A minibinder against a single-stranded DNA-binding protein

The target is the single-stranded DNA-binding protein of Hydrogenophaga sp.

Target sequence: MNNVIVIQRHAHLAGAVKLEFVKGREGQLARAVLTAISNQYRGRGEEREERSIAIRWTLWGTQAEHAAEYLGKGSHVNLLGRVHNTQYQDSEGREVHGLEFTAEDIDYLDSKAKREARRARHSAHSAHNQARSKRQPAHA

Starting binder: SNNDFRVRSERVGDYLIAYIYDKDGEELLIIIKPIDSPNFVLKLSDGSYLIVDPKTGEVYFRD

Here is the predicted structure of the unmutated complex.
């Protein structure tokens, strides 16, 4: 198996971190998905379309929970992780090859004040509509 | 060029290291890949592809 290491620097999140809990070996295991975009030009120069590098990263465990707590749309991060080839059949039986990116380390590049404000917002929202199937056996 | 990505690569031992930079020289993406492995292919937001060919050392964009 060939290991491909990917480092994505100065990326910004395209949207919210999607957090779920799945059954692990010793209870619930957190899983999060986020999309990080690089080379997004902002500011006044929006007259050009930019070719963006968008990578969907999966995170596990404490990193997943922490990311969901502190990150959201527009959050500024560096990511380091590995890529795994995936192979599956689509709805028409064709063999499809894809890439799965798993983050091993995330640098949080936003200021502490900005991260804490986002954390407070998420915590209030999560507490409000909490209390359901946060442990789902996704598959056996 | 209407795209500000700049690319280069280097071989270190049995690995190809591909670097993708923005227009200001900031490293945006680094890919470390075995030289005897299949191409790395990443679909970009405009539908084009970033391709890293570890055998030739080429790093390029294709529609």
């Amino acid at each position: 198996m060939n290991n491909v290491i990917v480092i994505q620097r100065h990326a910004h999140l395209a949207g919210a971190v999607k957090l779920e809990f799945v059954k692990g070996r010793e209870g619930q295991l957190a899983r999060a998905v986020l999309t990080a975009i690089s080379n997004q030009y902002r500011g006044r120069g929006e007259e050009r379309e930019e070719r963006s590098i968008a990578i969907r990263w999966t995170l596990w465990g404490t990193q997943a929970e922490h990311a969901a707590e502190y990150l959201g749309k527009g959050s500024h991060v560096n990511l380091l992780g590995r890529v795994h080839n995936t192979q599956y059949q689509d709805s028409e039986g064709r063999e499809v090859h894809g890439l799965e990116f798993t983050a091993e380390d995330i640098d949080y590049l936003d200021s502490k004040a900005k991260r804490e404000a986002r954390r407070a917002r998420h915590s209030a929202h999560s507490a409000h509509n909490q209390a359901r199937s946060k442990r789902q056996p996704a598959h056996a | 060029s209407n795209n500000d990505f700049r690319v280069r690569s280097e071989r270190v031992g049995d690995y190809l290291i591909a670097y993708i930079y923005d227009k200001d020289g900031e490293e945006l993406l680094i890919i470390i890949k075995p030289i005897d492995s299949p191409n790395f292919v990443l679909k970009l937001s405009d539908g084009s592809y970033l391709i890293v060919d570890p055998k030739t050392g080429e790093v390029y964009f294709r529609d």

All structures and binding effects here are computed, not measured, and may be mistaken.

The first variant is E27R+P38Y+F61L. Binder E27 forms a salt bridge with target R9, F61 grazes target R51, and P38 has no steady partner. Predicted affinity falls sharply, and no reliable pose emerges. Facing R9 with another arginine could turn attraction into repulsion, though the other substitutions may contribute.

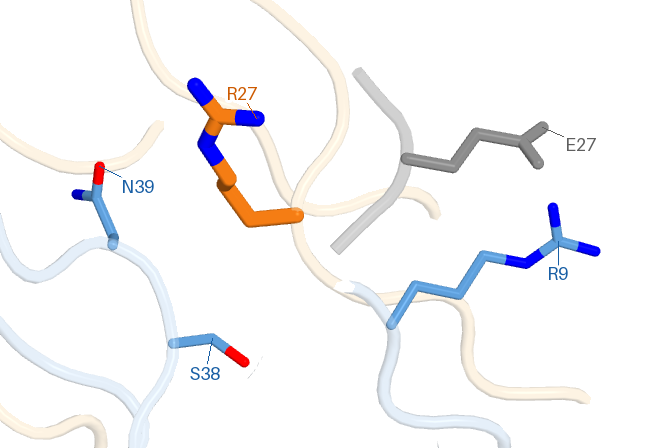
E27R overlaid on the earlier pose near target R9, S38 and N39, with the old side chain gray, the new one orange and target residues blue. In every panel, a dashed line is a polar contact in that particular model; some don't hold up in repeat predictions, and the text doesn't count them.

Next is I30F+D46Y. Binder strand residue I30 pairs its backbone with target I7 and packs against it, while loop residue D46 salt-bridges target R51. Modelled binding drops steeply, leaving no credible complex. The lost charge pair or the added aromatic bulk could be responsible.

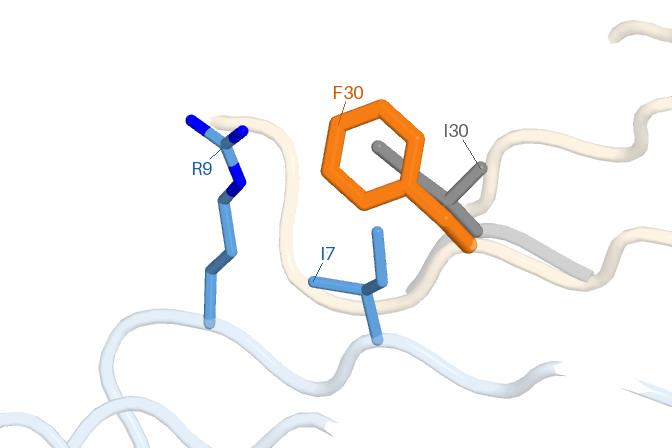
I30F overlaid on the earlier pose beside target I7 and R9.

In N3R+D4G+S45T, binder loop residues N3 and D4 start without steady contacts, while S45 hydrogen-bonds backbone to backbone with target S52. The combination improves predicted affinity and becomes the incumbent. T45 keeps the S52 bonds, R3 brushes target Q40, E50 and R51, and G4 brushes Q40. Such light contacts do not clearly explain the gain.

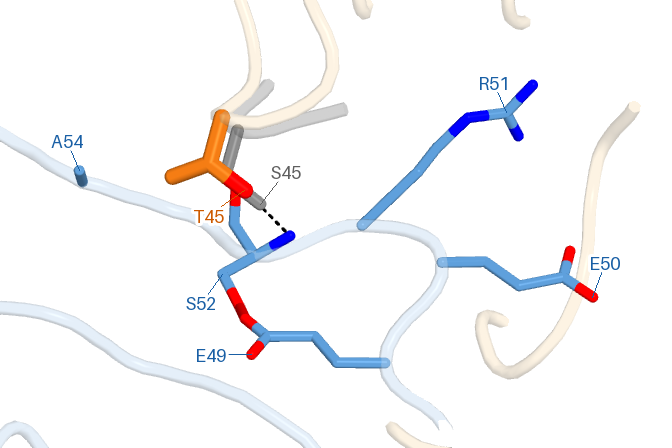
S45T beside target R51, S52 and A54.

D22H+I32V alters binder D22, a loop residue resting on target Q40, and I32, which pairs with and packs against target I5. The modelled interaction is badly undermined. V32 retains both kinds of contact, but H22 loses hold of Q40. That points toward position 22, although valine may also cover I5 less well.

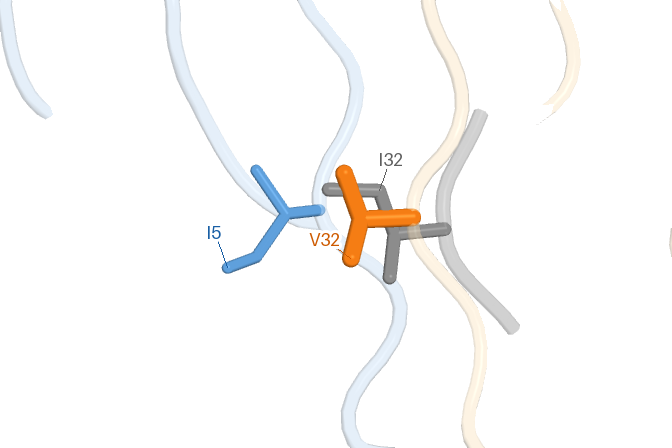
I32V beside target I5.

R3N+I32W reverts binder R3, lightly touching target Q40, E50 and R51, and enlarges I32 against target I5. Predicted affinity goes down. Binder N3 gains a hydrogen bond and packing with R51, while W32 keeps its backbone pairing but no longer packs on I5. Tryptophan may fit this spot poorly.

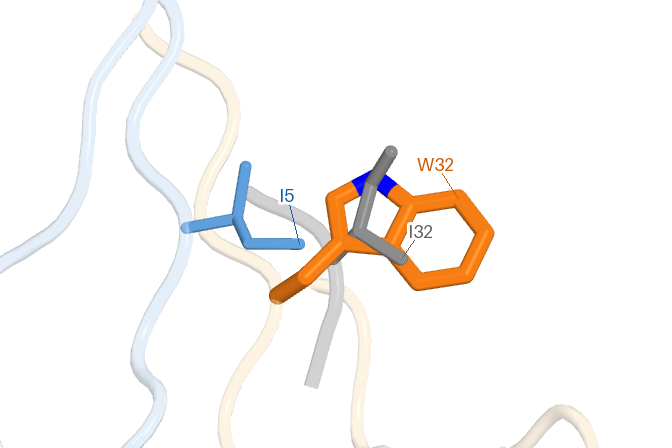
I32W beside target I5.

N2A+S48T+F61D changes binder residues around target R51: S48 hydrogen-bonds to it, and N2 and F61 graze it. Binding drops heavily in the model, with no dependable pose. Charge at 61 or branching at 48 might disturb the binder's own strands, but the contacts cannot settle this.

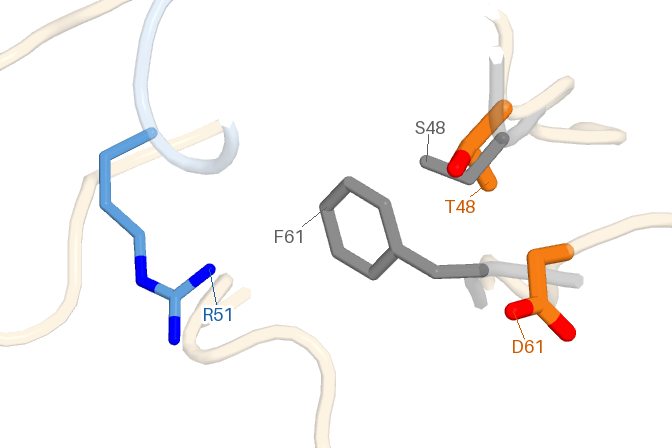
S48T and F61D near target R51.

F5M+L28F+L29I reshapes a hydrophobic patch. Binder F5 lies on target Q40, R51 and I53; L28 pairs with R9 and touches S38, N39 and I53; L29 touches Q8 and I53. The changes greatly weaken predicted affinity, and the pose becomes uncertain. All remain nonpolar, so shape around I53 probably matters.

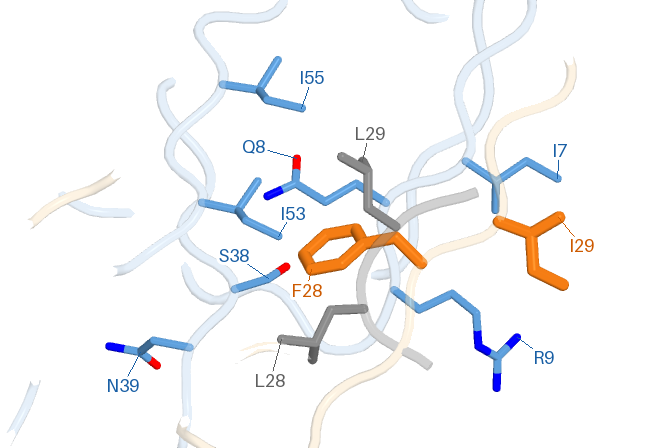
L28F and L29I overlaid on the earlier pose near target Q8, R9, S38 and I53.

E27Q+F40W+F61Q replaces binder E27, paired with target R9; F40, nestled against target V4, V6, L99 and F101; and F61, at the fringe of R51. The predicted interaction is severely undermined, with no trustworthy placement. Glutamine at 27 cannot form the salt bridge, and tryptophan may crowd the hydrophobic surface.

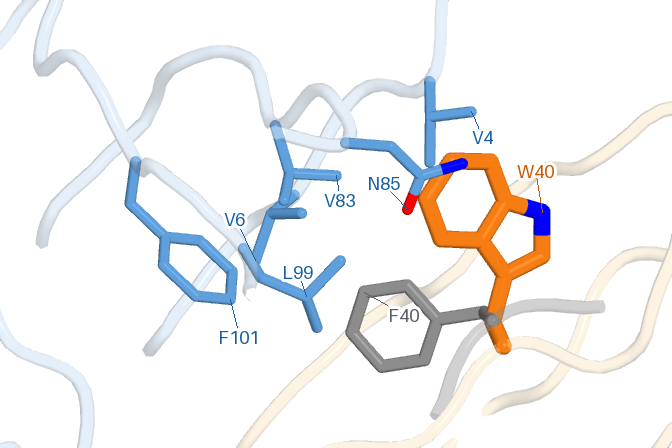
F40W among target V4, V6, L99 and F101.

P38S+F61M involves peripheral binder residues, which only skim target N85 and R51, respectively. Predicted affinity goes down sharply. S38 now grazes target M1, and M61 has no steady contact. Elsewhere, binder T45 gains target A54, but F5 loses Q40, F40 loses F101 and L42 loses I55. The original residues may therefore help position the binding surface indirectly.

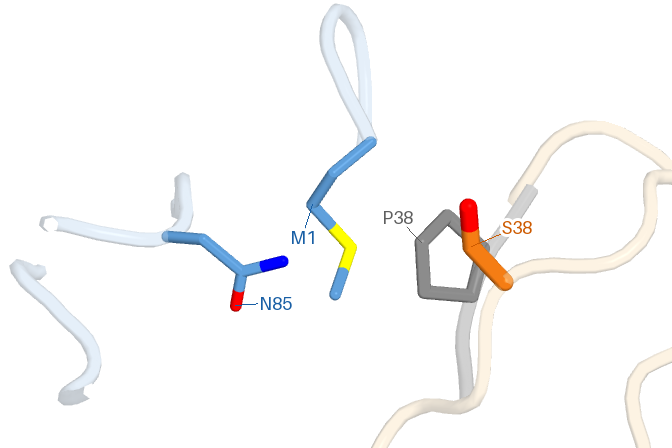
P38S near target M1 and N85.

D22N+I30E revisits binder D22, against target Q40, and I30, paired with target I7. Modelled binding rises, and this variant becomes the incumbent. N22 and E30 preserve those contacts, and binder K23 gains a backbone hydrogen bond with Q40. That bond may explain the gain, and glutamate may suit the nearby target R9, but neither substitution is tested alone.

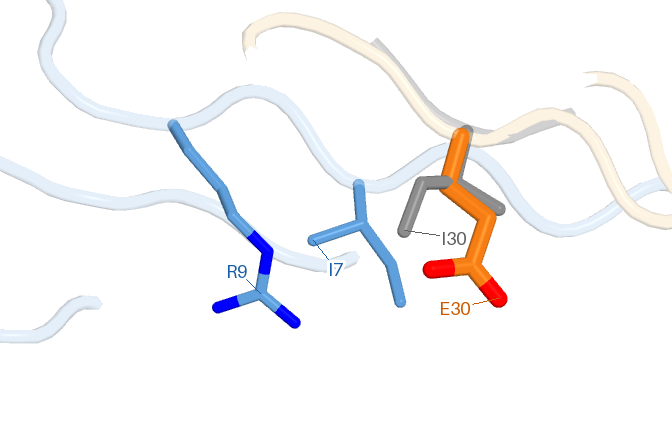
I30E beside target I7 and R9.

R3H+F5I follows. In the incumbent, binder R3 makes a backbone hydrogen bond to target Q40 and lies against R51 despite their like charges; F5 covers Q40, R51 and I53. The pair greatly weakens predicted affinity, and no convincing pose remains. Either substitution could unseat this loop.

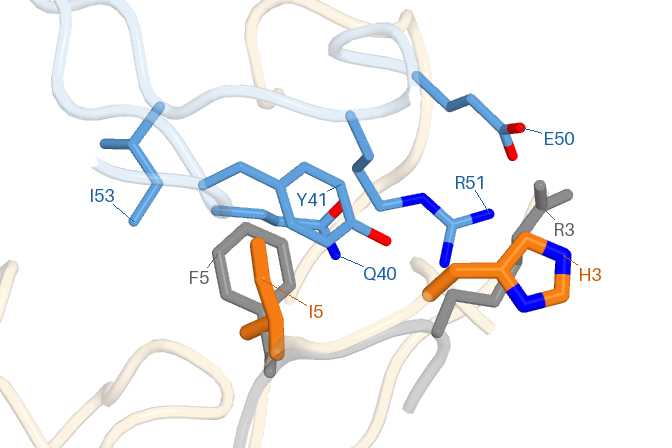
R3H and F5I overlaid on the earlier pose near target Q40, R51 and I53.

F5L+V41I+L42H changes the same phenylalanine, along with binder strand residues V41, which skims target L99, and L42, which packs against I55 and F101. The modelled interaction suffers badly, without a reliable pose. A polar imidazole seems a poor partner for that nonpolar pair.

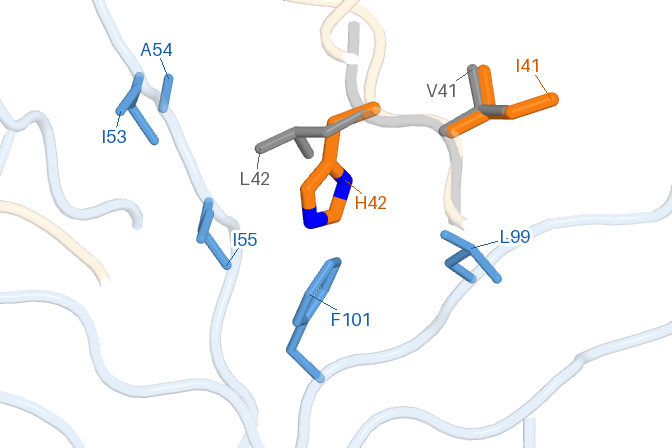
L42H and V41I overlaid on the earlier pose near target I55, L99 and F101.

Y19W+E27V alters binder Y19, which has no steady target contact, and E27, salt-bridged to target R9. Predicted affinity falls a long way. W19 stays off the interface, and V27 touches R9 without the charge pairing. Binder E30 takes up a bridge to R9 and F40 gains target V83, yet the variant still loses. Either the bridge is better made from 27, or W19 disturbs the fold.

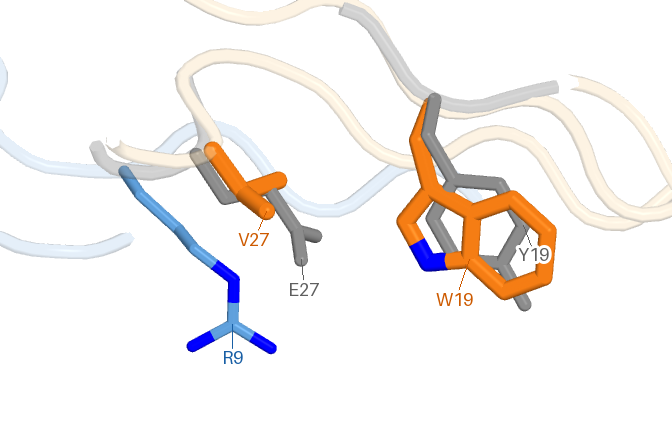
E27V and Y19W, with target R9.

P38E+L42H replaces binder P38, now resting on target M1, and L42, against I55 and F101. Modelled binding drops steeply, and the pose is again unresolved. Histidine at 42 is a repeat suspect, although every variant replacing P38 has also fared badly.

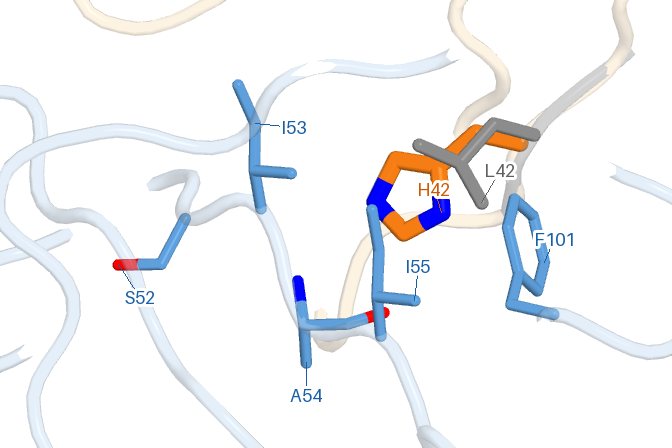
L42H overlaid on the earlier pose near target I55 and F101.

F5L+K33M changes binder F5, on target Q40, R51 and I53, and K33, on target V4. This leaves predicted affinity about as it is, and the incumbent stays. M33 still packs on V4, L5 keeps only R51, and binder L44 loses target I53. Unless M33 compensates, leucine is tolerable at 5, which shifts suspicion for the F5L+V41I+L42H result toward positions 41 and 42.

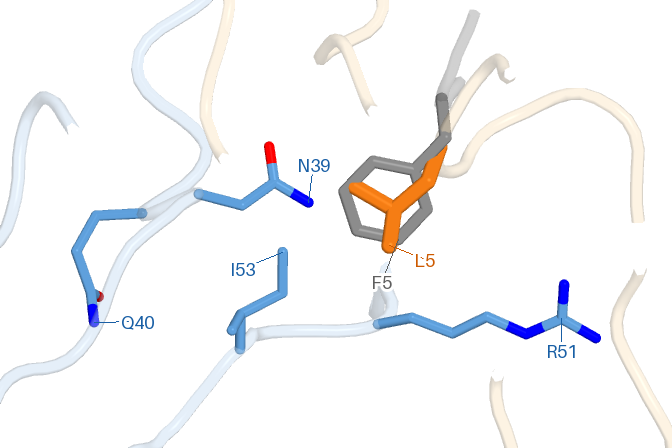
F5L near target Q40, R51 and I53.

N2R+T45E alters binder N2, without a steady partner, and T45, which packs on target S52 and bonds to its backbone. The predicted interaction is strongly undermined, with no credible pose. Glutamate may fit poorly where serine and threonine both serve, or R2 may add unwelcome charge near the target's arginines.

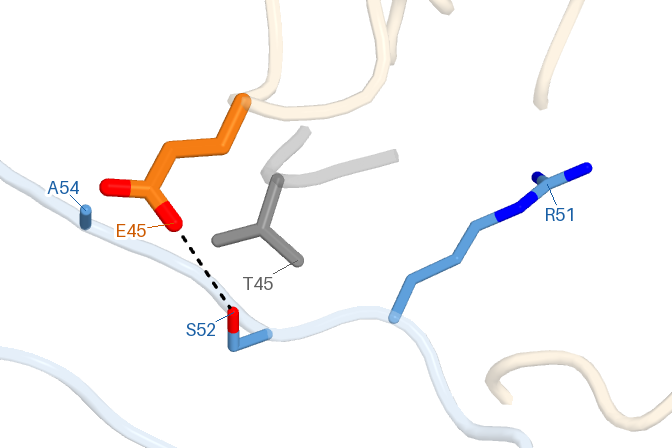
T45E overlaid on the earlier pose near target R51, S52 and A54.

The best design overall carries N3R+D4G+S45T and D22N+I30E. It is predicted to bind far better than the start, and its modelled interface is confident.

Final binder: SNRGFRVRSERVGDYLIAYIYNKDGEELLEIIKPIDSPNFVLKLTDGSYLIVDPKTGEVYFRD

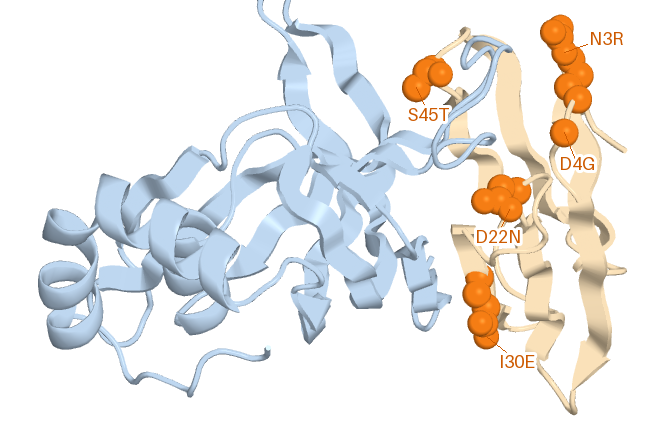
The final complex, with the target pale blue, the binder pale orange and side chains differing from the start as orange spheres.

The predictions favor a binder that extends the target's sheet, with binder positions 28, 30 and 32 pairing along target R9, I7 and I5. Further backbone bonds join binder 3 and 23 to target Q40, and a small hydroxyl-bearing residue at 45 to target S52. Nonpolar side chains of the existing shapes are preferred: L28 and L29 by target I53, I32 on I5, F40 on V6 and F101, and L42 on I55 and F101. Acidic binder residues at 26, 27 and 46 meet target R42, R9 and R51. Position 30 accepts glutamate, 22 accepts asparagine, and 5 and 33 tolerate leucine and methionine together.

The models disfavor variants that remove the acid at 27 or 46, put larger aromatics at 28, 30, 32 or 40, introduce histidine at 42, or replace P38 or F61, slight as their contacts are. Because substitutions always came in groups, these preferences for individual positions remain inferences.